The target was the Fe-S assembly protein IscX from bacteria.

Target sequence: MTEALYWDASYAVAKRLMTLYPDVDLETVTLRMIYNWVIALPEFQDDPQLANDELLEAIYQEWYEERNPL

Starting nanobody, numbered sequentially along the chain: QVQLQESGGGLVQPGGSLRLSCAASGFRLSLLVMSWVRQAPGEGREWVSGIDVYRDRTDYADSVKGRFTIARDNVKNTLYLLMDSLKSDDTAVYYCAKLSFLGEMSDLSAVTSWGQGTQVTVSS

All structures here are computational predictions, and each outcome was calculated from the modelled interface rather than measured.

## Step 1: L31W/L32V

The CDR1 double mutation L31W/L32V was computed to be strongly favorable and became the current lead. The binder's original L31 had formed a backbone-to-backbone hydrogen bond with target L31 and rested against that residue and target Y60. Tryptophan kept these contacts and also reached target E57 and Q61, while V32 touched target L31 as leucine had. The broad indole ring probably helped by covering more surface, although this step did not separate the two mutations.

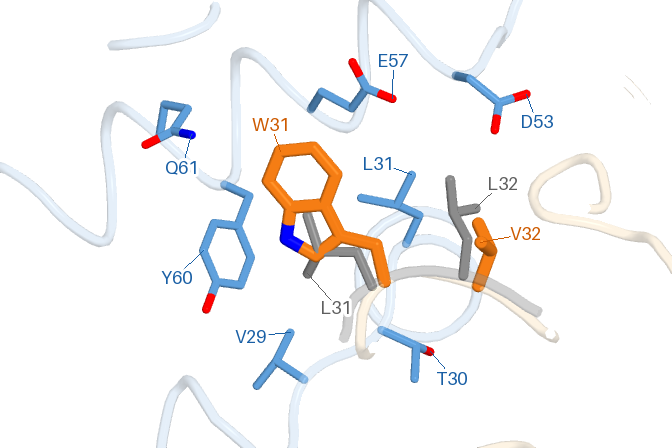
L31W/L32V near target L31, E57, Y60 and Q61, with old side chains in gray, new ones in orange and target residues in blue. Each close-up shows one of several predicted models, with close polar atoms joined by dashes; the discussion ignores those that don't recur across predictions.

## Step 2: S30R

S30R, also in CDR1, was computed to be strongly unfavorable. Serine had only grazed target E27, V29 and T30, and with arginine the binder could not be placed reliably. Despite the nearby acidic residue, the site may have lacked room for a long side chain.

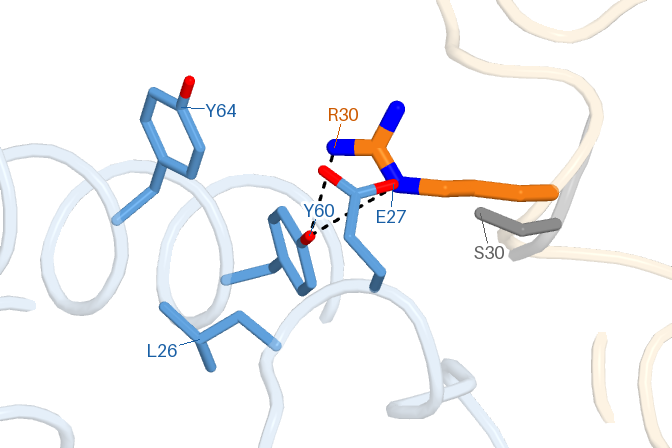
S30R with target L26, E27, Y60 and Y64.

## Step 3: Y54D

In CDR2, Y54D was computed to be unfavorable. Tyrosine had brushed target T30 and M33, whereas aspartate found no consistent partner. The salt bridge from binder E104 to target R32 also disappeared, suggesting that a peripheral mutation had disturbed another loop's contacts.

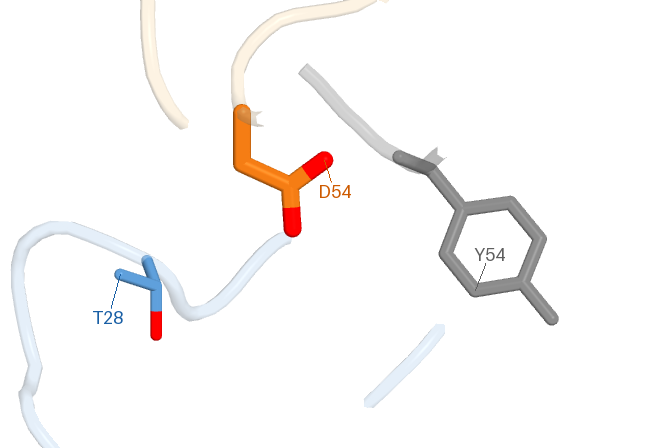
Y54D near target T28, with the old binder superimposed on the new pose.

## Step 4: D52G/Y54H

Mutating two CDR2 residues together, D52G/Y54H, was computed to be highly unfavorable. Binder D52 had lightly touched target T30, and Y54 target T30 and M33, but the variant gave no dependable complex. Such faint contacts did not explain so large a setback.

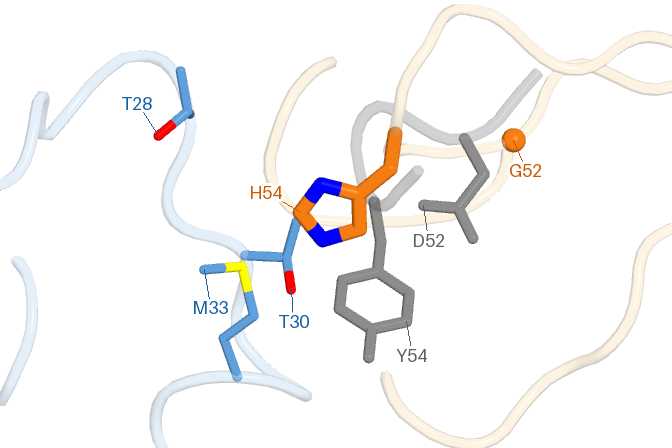
D52G/Y54H with target T28, T30 and M33.

## Step 5: F101E

The CDR3 mutation F101E was computed to be strongly unfavorable. Phenylalanine had nestled among target L31, Y35, A51, N52, D53 and L56, with backbone hydrogen bonds to target R32 and D53. With glutamate, the binding mode became uncertain. A carboxylate was probably ill suited to a partly hydrophobic patch bordered by an aspartate.

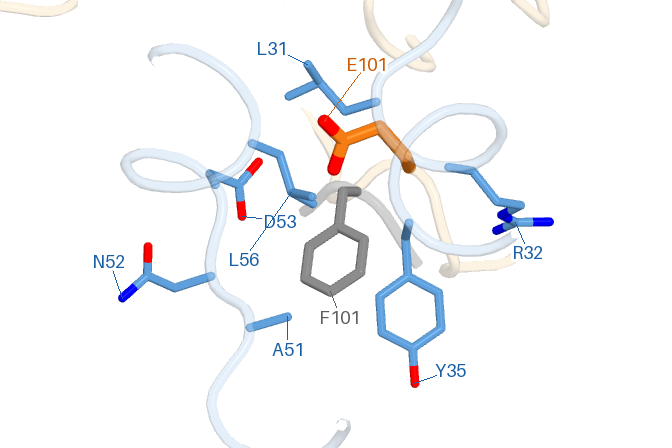
F101E superimposed on the earlier pose, among target L31, Y35, D53 and L56.

## Step 6: K98Y

K98Y, in CDR3, was computed to be very unfavorable. Lysine had formed a salt bridge with target D53, and the tyrosine variant had no well-defined position on the target. A neutral ring cannot replace that charge pairing, and its bulk may have added to the cost.

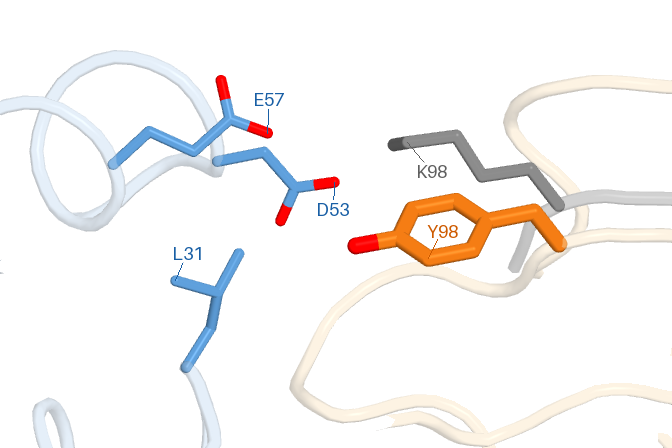
K98Y with target L31, D53 and E57.

## Step 7: F101M

Back at binder position 101, F101M was computed to be strongly unfavorable. The ring's contacts around target L31, Y35 and L56 gave way to an unreliable model of the complex. Since methionine is also hydrophobic, the site seemed to need something more, perhaps a flat, rigid aromatic face.

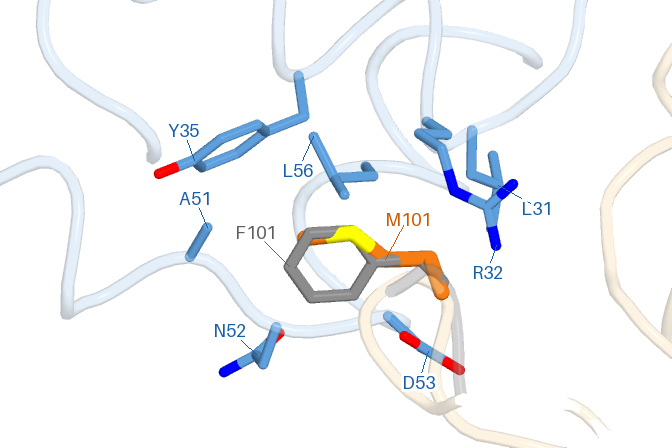
F101M among target L31, Y35, A51, N52 and L56.

## Step 8: W31L/L102N

W31L/L102N, spanning CDR1 and CDR3, was computed to be unfavorable. Leucine at binder position 31 kept the backbone hydrogen bond and the packing with target L31 and Y60, but no longer reached target E57 or Q61. Binder L102 had made a backbone hydrogen bond to target R32, which N102 merely skimmed. Target R32 also switched its salt bridge from binder E104 to D52, and binder V53 met target T30. These new contacts apparently did not offset the losses.

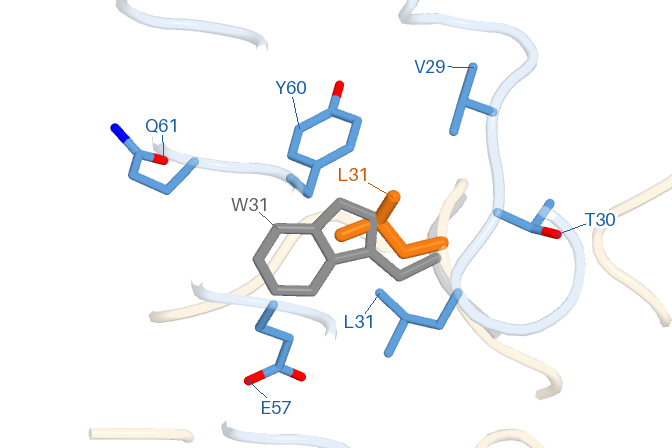
The W31L mutation with target L31, E57, Y60 and Q61.

## Step 9: R28G

Removing a CDR1 side chain with R28G was computed to be highly unfavorable. Arginine had paired with target E27 and lain against target Y60 and Y64, while the glycine variant could not be positioned with confidence. Either the lost contacts or glycine's extra backbone freedom could have contributed.

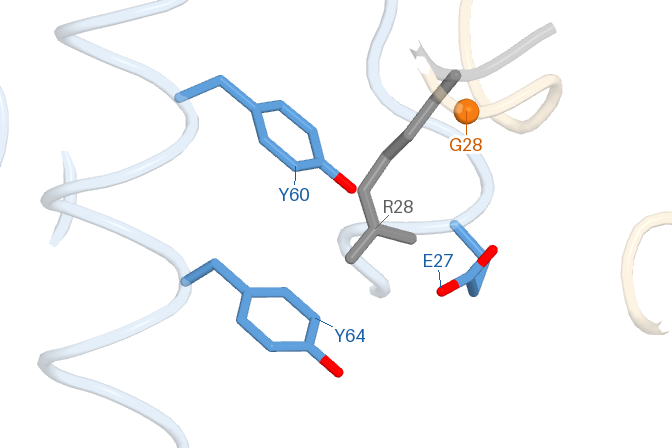
R28G superimposed on the earlier pose, beside target E27, Y60 and Y64.

## Step 10: W31Y/Y54Q

The combination W31Y/Y54Q was computed to be strongly unfavorable. Binder W31 had spanned target L31, E57, Y60 and Q61, and Y54 had lightly met target T30 and M33. No trustworthy arrangement emerged for the variant. Keeping an aromatic ring at position 31 was not enough here, though either mutation could have been responsible.

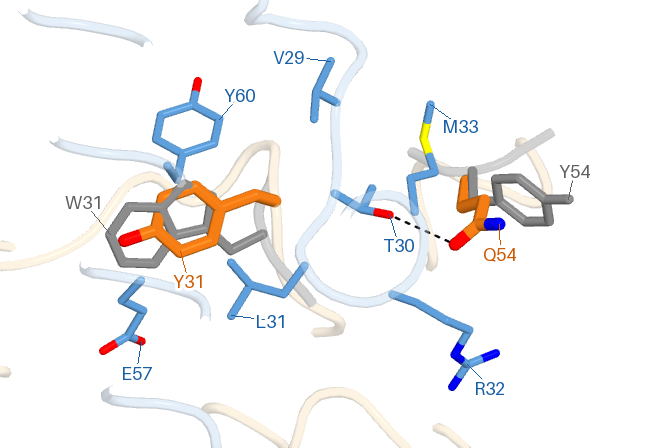
W31Y/Y54Q with target T30, L31, M33, E57 and Y60.

## Step 11: W31L/V32S

Shrinking adjacent CDR1 residues through W31L/V32S was computed to be unfavorable. Leucine still touched target L31 and Y60, but the backbone hydrogen bond and the reach to target E57 and Q61 were gone. Serine traded valine's packing against target L31 for a glancing contact with target E57. Elsewhere, binder R28 gained a hydrogen bond to target Q61 and binder V53 met target T30, while binder E104 lost its salt bridge. Reduced hydrophobic cover around target L31 was a plausible cause.

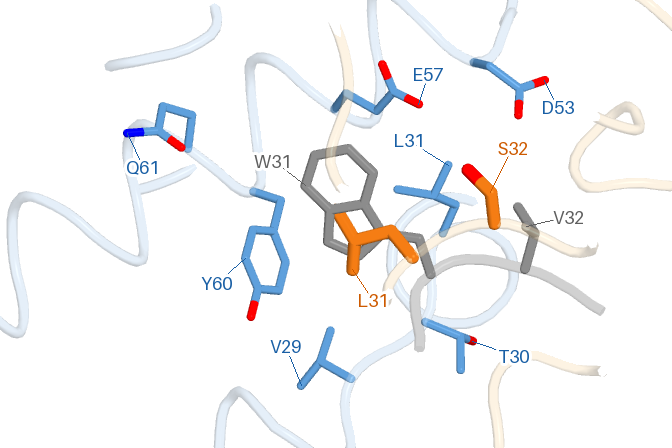
W31L/V32S with target L31, D53, E57, Y60 and Q61.

## Step 12: L102D

L102D, in CDR3, was computed to be favorable and joined L31W/L32V in the current lead. Aspartate kept the same backbone hydrogen bond to target R32 as leucine, so direct contacts did not explain the gain. A negative charge may simply have suited the surroundings of that arginine better than a hydrophobic group.

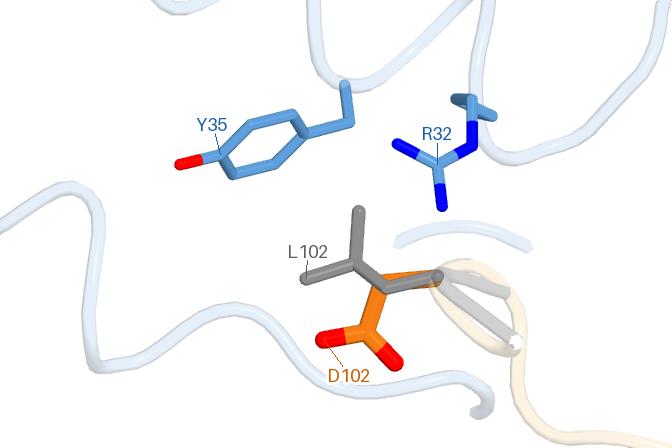
L102D beside target R32 and Y35.

## Step 13: W31F/V32F

Placing two phenylalanines in CDR1, W31F/V32F, was computed to be very unfavorable. In the current lead, W31 lay against target L31, E57 and Y60, while V32 only brushed target L31 and D53. The variant's placement was uncertain. A smaller ring at position 31, crowding at position 32, or both may have been to blame.

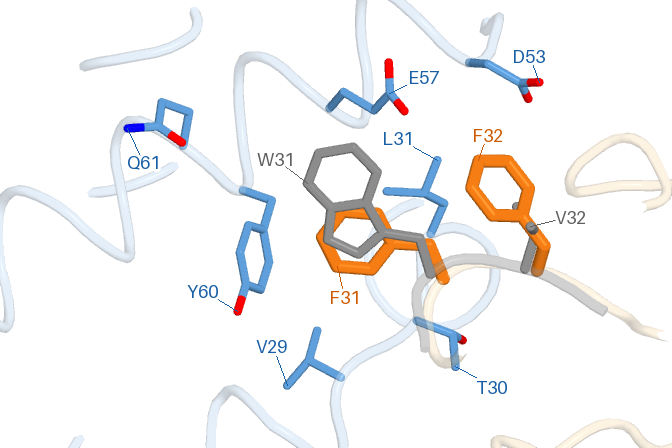
W31F/V32F with target L31, D53, E57 and Y60.

## Step 14: F101W

Enlarging the CDR3 ring with F101W was computed to be favorable, and the mutation was added to the current lead. Tryptophan retained the packing with target L31, Y35, N52, D53 and L56 and the backbone hydrogen bond to D53. It gave up target A51 but now leaned on target R32. The larger aromatic face probably fitted this patch more fully.

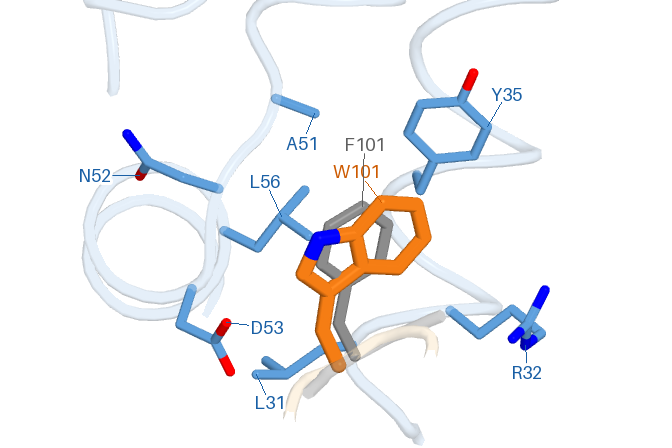
F101W among target L31, R32, Y35, D53 and L56.

## Step 15: W101D

At the same position, W101D was computed to be strongly unfavorable. Without the indole between target L31, R32, Y35 and L56, no credible complex was predicted. As with glutamate, the likely costs were lost packing and a negative charge close to target D53.

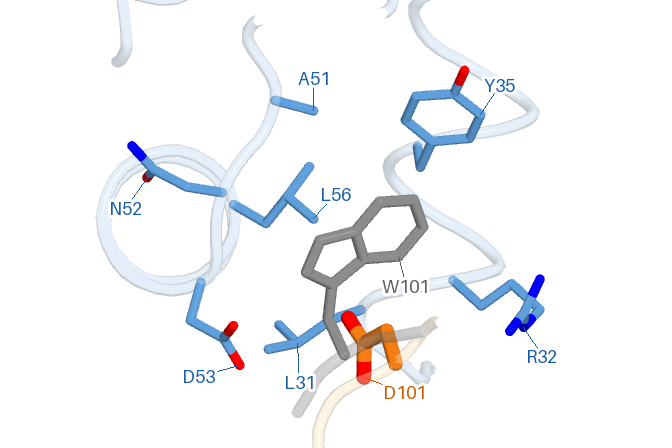
W101D superimposed on the earlier pose, among target L31, R32, Y35, D53 and L56.

## Step 16: R28P

R28P, in CDR1, was computed to be about neutral, so the current lead kept arginine. Proline gave up the salt bridge to target E27 and the packing against target Y64, and only grazed target Y60. Arginine's contacts therefore seemed dispensable. Glycine's earlier result may have reflected loop flexibility, which proline restricts, although the two were tried in different leads.

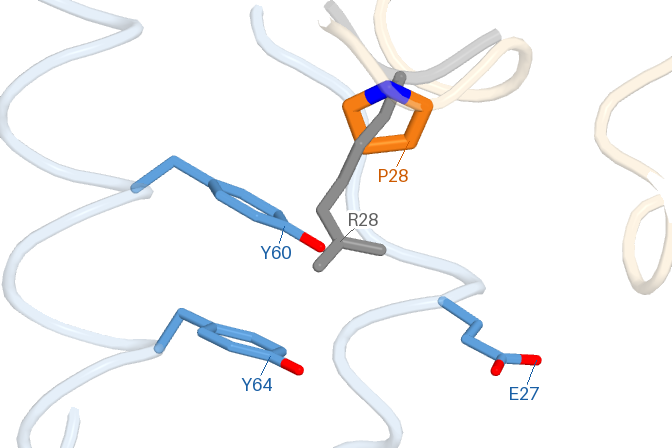
R28P beside target E27, Y60 and Y64.

## Step 17: W31L

On its own, the reversion W31L was computed to be strongly unfavorable. Leucine preserved the backbone hydrogen bond and the contacts with target L31 and Y60, but fell short of target E57. Binder R28 also lost target Y64, while V32 settled against target L31. This single mutation isolated the value of tryptophan and suggested that it had driven the gain in step 1.

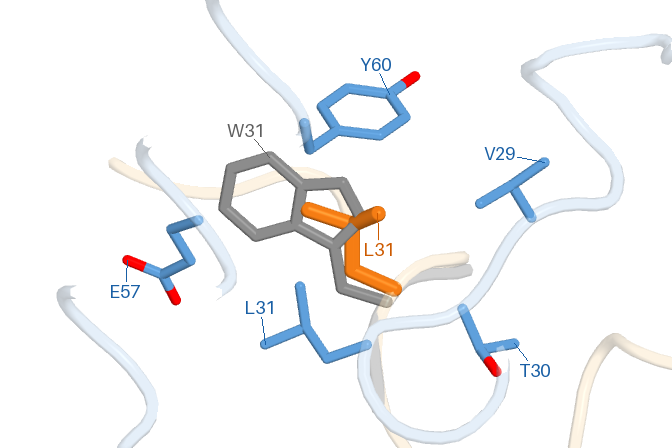
W31L with target L31, E57 and Y60.

## The final design

The best design carried L31W/L32V/F101W/L102D and was computed to be far more favorable than the starting nanobody, with a confidently predicted interface.

Final sequence: QVQLQESGGGLVQPGGSLRLSCAASGFRLSWVVMSWVRQAPGEGREWVSGIDVYRDRTDYADSVKGRFTIARDNVKNTLYLLMDSLKSDDTAVYYCAKLSWDGEMSDLSAVTSWGQGTQVTVSS

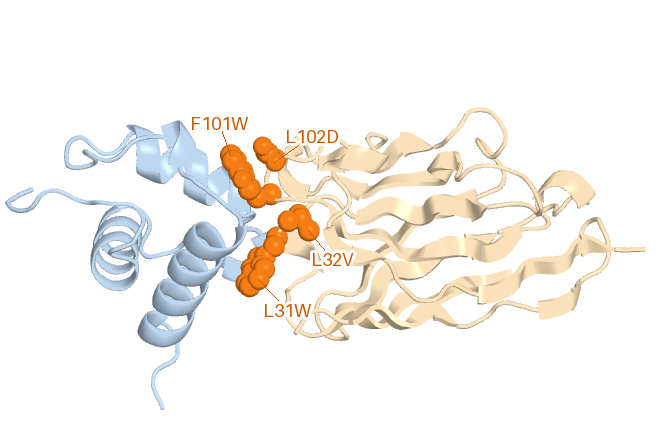
The final complex, with the target in pale blue, the binder in pale orange and the side chains of L31W/L32V/F101W/L102D as orange spheres.

## What IscX wanted from a binder

The predictions favored tryptophan at binder positions 31 and 101, both touching target L31 and each supported by a backbone hydrogen bond. W31 extended over target E57 and Y60, and W101 covered the patch around target R32, Y35 and L56.

Around these anchors, they favored complementary charge: lysine at binder position 98 near target D53, and aspartate at 102 near target R32, which also paired with binder E104. In the final model, binder V53 rested on target T30, while Y54 lay against target T30, R32 and M33 and hydrogen-bonded to target N36. Binder position 28 accepted arginine or proline.

The predictions argued against acidic residues or methionine at binder position 101, leucine at 31, glycine at 28, arginine at 30, aspartate at 54 and tyrosine at 98. Smaller aromatic rings at 31 also fared poorly, though they were tried only alongside other mutations.